# Reading an antibody interface on an ANR family regulator

A phenylalanine on the face of a helix stands out in this site, among lysines, arginines, amides and a few leucines. The target is an ANR family transcriptional regulator from Pasteurellaceae, and the binder is an antibody Fv. Nothing here is measured: every structure and every effect on binding is a model's prediction.

Target sequence: MDEKEQKHKEVAEKAAETERNGDYEKAARYWTKASLLTAKSAEFNWCNARSQFCQRMATRPFTGASK

Starting design: VH: QVQLPESGPRLVKPSETLSLTCSVSGESIISIDTLWTWIRQHPGKGLEWIGNIYDEEVINYSPSLKTRLTISIDTSKNQFYLRLNSATAADTAVYYCARIRLDQVTPFVSAHLMDVWGQGTTVTVSS VL: DIVMTQSPLSLPVTPGEPASISCRSSQSLLGSNGYNYVDWYLQKPGQSPQLLIYLASNRASGVPDRFSGSGSGTYFTLKISRVEAEDVGVYYCMQNLQHPPTFGQGTKVEIK

A model of the two together, with the target as the first chain:
């Protein structure tokens, strides 16, 4: 396996774990980093979509409707 | 407003190391959606990509320069750096740093935009 | 590396008239997502390059609507619907599909 693609998988797993733990700012950063470690366009775009989701979650104002 | 001044020696002797600094002002060099880039422009010729850096672990180099090239980042100084060993006359160029912003074109497609460039610094490699 | 070839290399223009610059790539720049990974830059005299168009046809922020990009696969065009004096400089296309990103040779646009 390409060393860069192995690193991609490791960082993507870290991003997912961080997201599950609710640390959305850090998860967004890991997702963007994962997107930069793959040459596959589907994985690049998926990771960036997760990063954008996490960025929105990290900056979402409290509304009382949040769970 | 983001500015990216380049600095370093303007004259480098052959076989010595070309070293440049890009100082980022107007934003933090650490950002979720930003990479930092070196580009050069040879006399009477076009633009050549040198490499980019996201952090200490994610760095990309031009294959033609990779064996001589180091790009690094210092977050405490808000700077990133170019080192090119074993300089030759072929390395004479105007050197630019630039910002790549990752931007969402659609919810499913992102693009790399080199949307902010430094003013450029001329480096001459000559004996 | 993907070779980008621009035509023409020199383009004298009269203000108020349209202008067109082409860029041809040695390989298709059409990604699996249906987007073409071509960007266009303008370098005005004495200035650093500035982004005009990304992903073949999207105007960057602040770029006037007289600039438009089109094309697919291996052939791409930048058009200026009505050239203004401030549009002089060197225009570059760039592919960003594969590393290393590579530029065309440039097209110098100047007033006749």
């Amino acid at each position: 396996m390409d060393e860069k693609e192995q690193k991609h998988k490791e960082v993507a797993e870290k991003a997912a774990e961080t997201e599950r733990n609710g640390d959305y700012e850090k998860a967004a950063r890991y997702w963007t980093k994962a997107s930069l470690l793959t040459a596959k366009s589907a994985e690049f775009n998926w990771c960036n979509a997760r990063s954008q989701f996490c960025q929105r979650m990290a900056t979402r104002p409290f509304t009382g409707a949040s769970k | 407003q983001v500015q990216l001044p380049e600095s370093g020696p303007r004259l480098v002797k052959p076989s010595e190391t070309l070293s440049l600094t890009c100082s980022v002002s107007g934003e933090s060099i650490i950002s979720i959606d930003t990479l930092w880039t070196w580009i050069r422009q040879h006399p009477g010729k076009g633009l050549e990509w040198i490499g980019n850096i996201y952090d200490e672990e994610v760095i990309n180099y031009s294959p033609s320069l990779k064996t001589r090239l180091t790009i690094s980042i210092d977050t405490s100084k808000n700077q990133f750096y170019l080192r090119l060993n074993s300089a030759t006359a072929a390395d004479t160029a105007v050197y630019y740093c630039a910002r790549i912003r990752l931007d969402q074109v659609t919810p499913f497609v992102s693009a790399h935009l080199m949307d902010v460039w430094g003013q450029g610094t001329t480096v001459t490699v000559s004996s | 590396d993907i070779v980008m070839t621009q035509s023409p290399l020199s383009l004298p223009v009269t203000p108020g008239e349209p202008a067109s610059i082409s860029c041809r790539s040695s390989q298709s720049l059409l990604g699996s997502n249906g987007y073409n990974y071509v960007d266009w830059y303008l370098q005005k005299p004495g200035q650093s390059p500035q982004l005009l168009i990304y992903l073949a046809s999207n105007r960057a922020s602040g770029v006037p609507d007289r600039f438009s990009g089109s094309g697919s696969g291996t052939y791409f065009t930048l058009k200026i619907s009505r050239v203004e004096a401030e549009d002089v400089g060197v225009y570059y296309c760039m592919q960003n599909l594969q590393h290393p990103p590579t530029f065309g040779q440039g097209t110098k646009v100047e007033i006749k």

Numbering is sequential along each chain, with no antibody scheme applied. Binder residues carry VH or VL, and all others belong to the target. At the start, CDR-H3 covers the phenylalanine, F44, CDR-H1 reaches R29, Q52 and Q55, and CDR-H2 lies across K33, L36 and L37.

## The helix from A28 to L37

Does the VH I32L variant represent a predicted improvement in binding? No, a regression. In CDR-H1, the isoleucine packs against A28, R29 and Q55, whereas the leucine variant cannot be placed reliably on the target. The side chains are equally large and oily, so branching near the backbone may matter. The design keeps isoleucine.

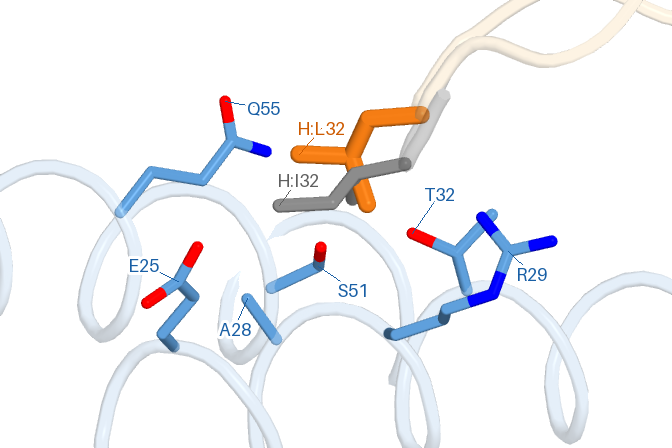
VH I32L near E25, A28, R29, T32, S51 and Q55, with the old side chain gray, the new one orange and target residues blue. Only one of the repeated predictions is pictured each time, with dashes for its possible hydrogen bonds; the description keeps to bonds found in a majority of the models.

Is VH V58R predicted to make this a weaker binder? Yes, much weaker. This CDR-H2 valine rests against K33, L36 and L37, and with arginine the binding pose becomes uncertain. A long, charged side chain probably suits this greasy patch poorly, especially beside a lysine. Valine stays.

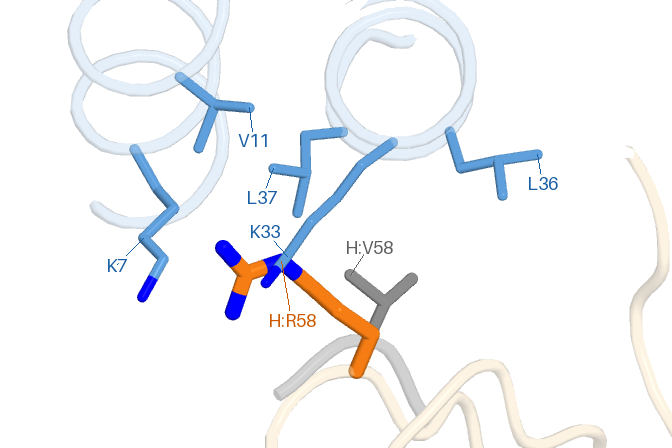
VH V58R laid onto the earlier design's pose, with K7, V11, K33, L36 and L37.

## The polar rim and its neighbors

Up, down or flat: how does VL N33D+H99R affect predicted binding? Up. In CDR-L1, VL N33 only grazes N45, while aspartate forms a hydrogen bond with it. In CDR-L3, VL H99 has no lasting contact, and arginine lands near the like charge of K4. The backbone hydrogen bond from VH S31 to R29 disappears. The new bond looks helpful, but neither mutation is tested alone. Both enter the best design so far.

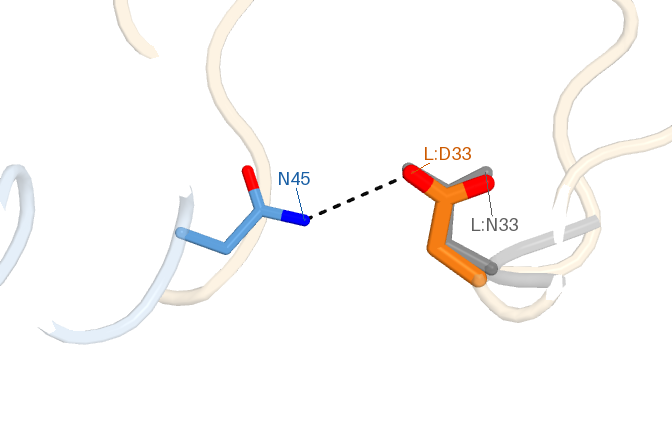
VL N33D beside the target's N45.

Is VH D33R a predicted upgrade? Yes, an upgrade, and it is carried forward. The CDR-H1 aspartate hydrogen bonds to T32, Q52 and Q55. Arginine keeps the bond to Q55 and lays its long side chain against both glutamines. Nearby, VH S31 regains its bond to R29, and VH Y54 now packs and hydrogen bonds there too. The benefit may come from the neighbors settling once the aspartate is gone.

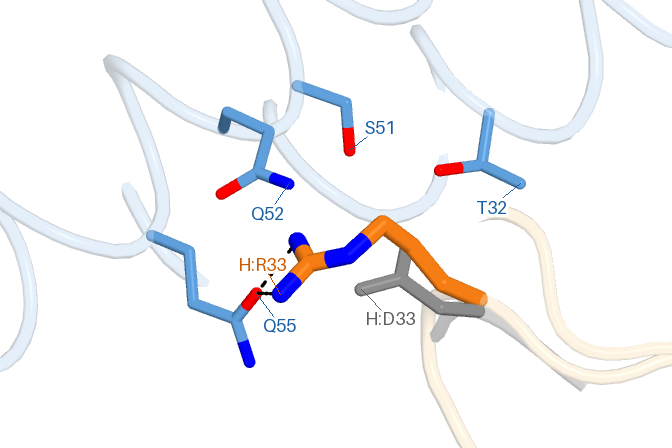
VH D33R with T32, S51, Q52 and Q55.

Does VH Y54H+VL R99Q leave predicted binding unchanged? Yes, about unchanged. The CDR-H2 tyrosine bonds to R29 and covers R29, T32, K33 and L36, while the smaller histidine touches only L36. VH S31 also loses its bond to R29. Glutamine at VL 99 removes the like charge near K4 and makes no steady contact. A loss and a gain may cancel, though this round cannot separate them. Neither mutation is kept.

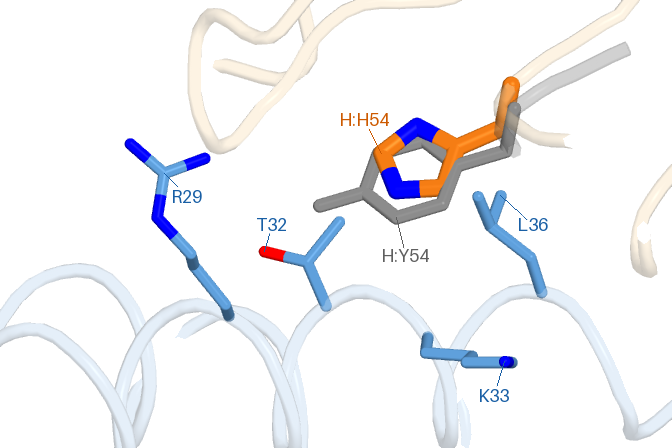
VH Y54H with R29, T32, K33 and L36.

## F44 and the surrounding loops

Does VH H112R improve predicted binding? Yes, an improvement, so it joins the best design so far. Histidine and arginine both pack against F44 from CDR-H3, so the contacts alone do not explain the gain. One possibility is that arginine's flat, positive tip interacts favorably with the aromatic ring.

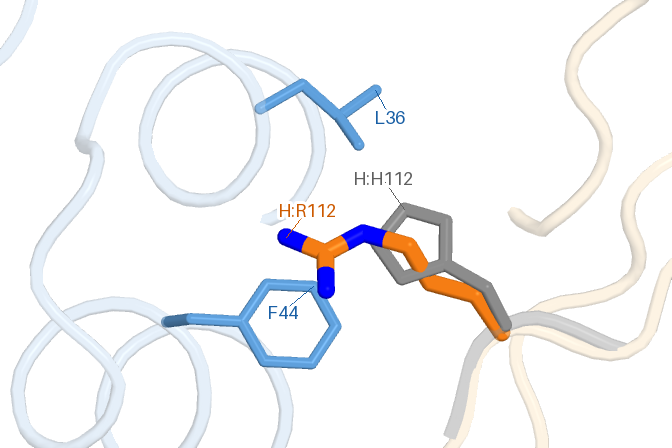
VH H112R with L36 and F44.

Would VH S31N be expected to weaken binding? Not weaker, just about equivalent. In this comparison, serine and asparagine both merely brush R29. The bond seen earlier from this CDR-H1 position uses the backbone, which may be why the side chain matters little. Serine remains.

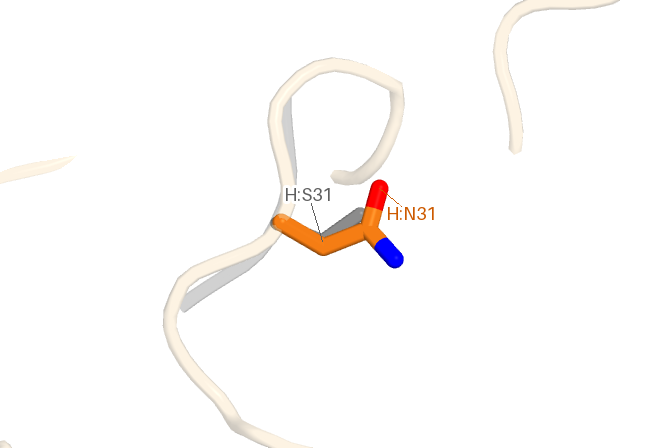
VH S31N, with no target residue close enough to draw.

Does predicted binding go up, down or stay flat with VH S28F? Flat. Neither serine nor phenylalanine at this CDR-H1 position holds a contact with the target. A large ring presumably gains nothing without a surface to cover, and the mutation is dropped.

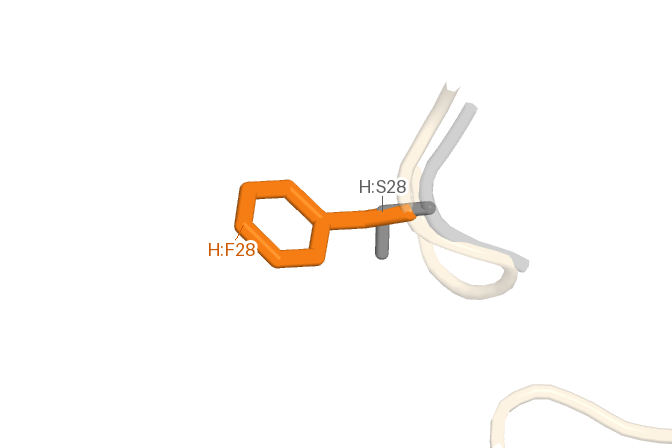
VH S28F, with no target residue near enough to show.

Is VH T34L+V109Q an upgrade in the predictions? No, more of a sidegrade. VH 34, in CDR-H1, stays off the target with either side chain. In CDR-H3, glutamine turns valine's faint contact with N45 into a hydrogen bond, and VL Y37 comes to rest on S41. An exposed hydrogen bond may only replace one made with water, which could explain the lack of gain. The pair is set aside.

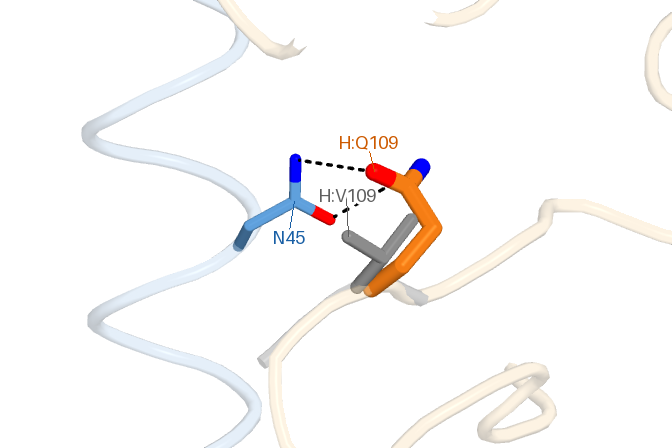
VH V109Q beside N45.

Does VH F108L leave computed binding unchanged? Yes, essentially unchanged. Both side chains scarcely reach N45 from CDR-H3, so the aromatic ring seems to contribute little at the interface. The design retains phenylalanine.

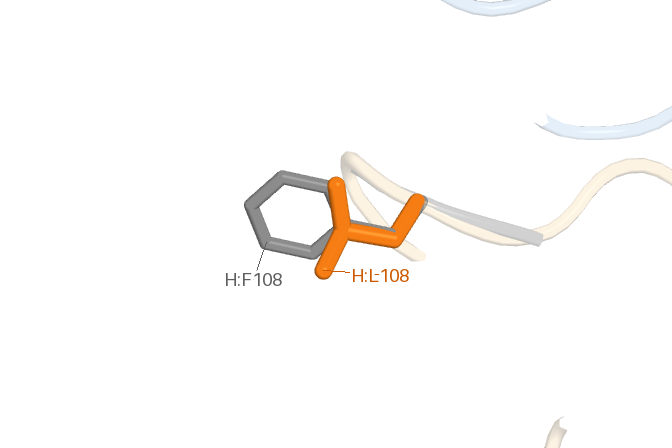
VH F108L, with no target residue within drawing range.

Does the VH R112Y variant represent a predicted improvement? No, a regression. Tyrosine keeps the packing against F44 and adds L36, so touching more of the target is not enough. Arginine fares better here than either histidine or tyrosine, which suggests that its charge or flexibility suits F44 better than another ring does. Arginine stays.

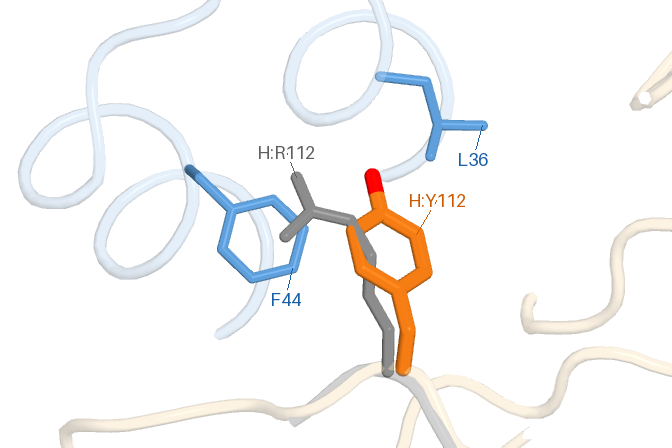
VH R112Y with L36 and F44.

Is VH V109G modelled as a weaker binder? Yes, a weaker binder. Like valine, glycine hardly meets N45. Elsewhere, VL S32 gains hydrogen bonds to S41 and A42, and VL D33 to S41, while VH R33 loses a bond to S51. Since glutamine is tolerated here alongside VH T34L, the trouble may be that glycine loosens CDR-H3. Valine is retained.

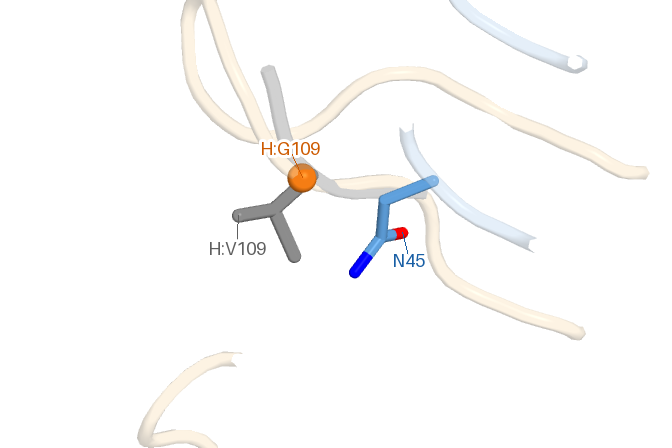
VH V109G beside N45.

## CDR-H2, the CDR3 loops and CDR-H1

Up, down or flat: what does VH V58E do to predicted binding? Down. Glutamate still packs on L36 and L37 and forms a salt bridge with K4, but gives up valine's packing on K33. VL S32 and VL R99 also gain bonds to the backbone of A42 and L36, respectively. With either charge faring worse, this position appears to prefer a compact, nonpolar side chain, and it keeps valine.

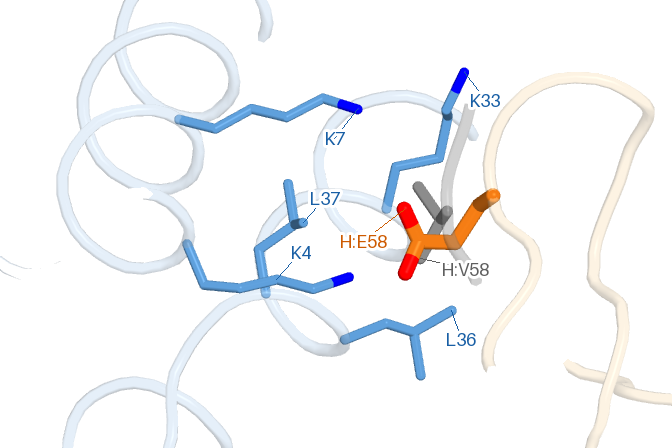
VH V58E with K4, K7, K33, L36 and L37.

Is VH D103R+VL N36S+VL P100N a predicted upgrade? Yes, an upgrade, and all three are adopted. These positions lie in CDR-H3, CDR-L1 and CDR-L3, and none holds a contact before or after. Their neighbors change instead: VH L102 packs against L36, the backbone of VL S32 bonds to S41, and VL Y37 bonds to N45. The effect is probably indirect, through loop shape, and no single mutation can be credited.

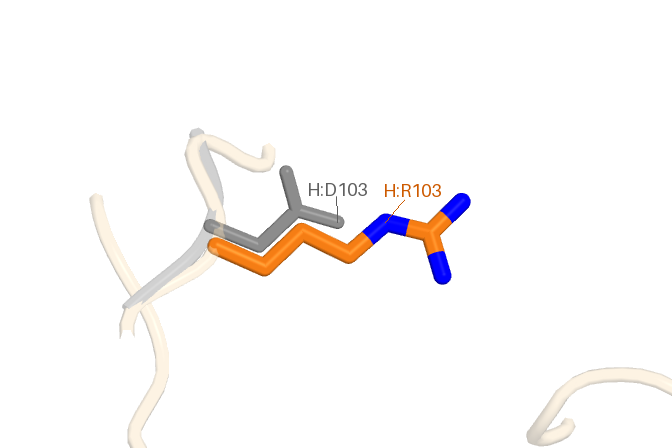
VH D103R, with no target residue close enough to appear.

Does VH R33N leave predicted binding unchanged? Yes, roughly unchanged. By now arginine hydrogen bonds to S51 and Q55 and packs against S51 and Q52. Asparagine instead bonds to Q52 and Q55. Because a short, neutral amide does as well, the earlier gain may owe more to removing aspartate than to adding length or positive charge. Arginine is kept.

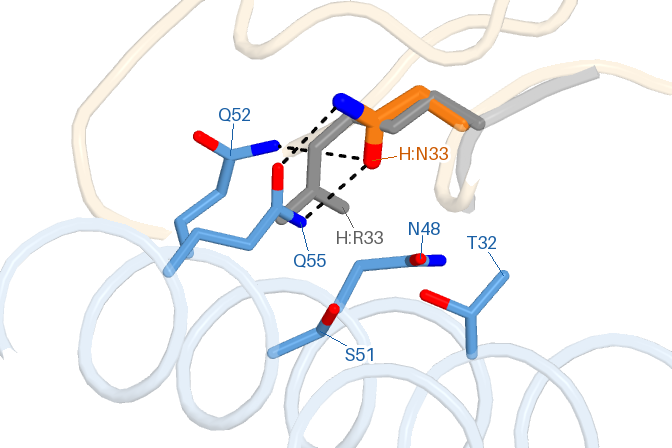
VH R33N with T32, N48, S51, Q52 and Q55.

## The whole interface

The best design overall carries VH D33R+D103R+H112R and VL N33D+N36S+H99R+P100N. It is predicted to bind far better than the start, with a confidently modelled interface.

Final design: VH: QVQLPESGPRLVKPSETLSLTCSVSGESIISIRTLWTWIRQHPGKGLEWIGNIYDEEVINYSPSLKTRLTISIDTSKNQFYLRLNSATAADTAVYYCARIRLRQVTPFVSARLMDVWGQGTTVTVSS VL: DIVMTQSPLSLPVTPGEPASISCRSSQSLLGSDGYSYVDWYLQKPGQSPQLLIYLASNRASGVPDRFSGSGSGTYFTLKISRVEAEDVGVYYCMQNLQRNPTFGQGTKVEIK

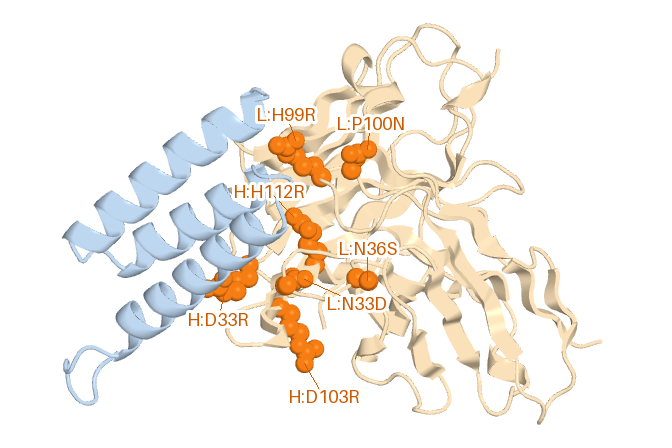
The final complex, with the target pale blue, the binder pale orange and side chains that differ from the start as orange spheres.

The predictions favor isoleucine at VH 32 against A28 and R29, valine at VH 58 against K33 and L37, and arginine at VH 112 on F44, alongside VH L102 and VH S110. At VH 33, facing Q52 and Q55, they favor a hydrogen bond donor such as arginine or asparagine over aspartate.

The final model also pairs VH D55 and VH E57 with K33, and places VH Y54 across R29, T32, K33 and L36. VL D33 and VL Y37 bond to N45, and VL R99 now forms salt bridges with D2 and E5. The individual worth of these contacts remains untested.

The predictions discourage leucine at VH 32, either charge at VH 58, glycine at VH 109 and tyrosine at VH 112. They favor preserving the fit of the packed side chains over simply adding contacts.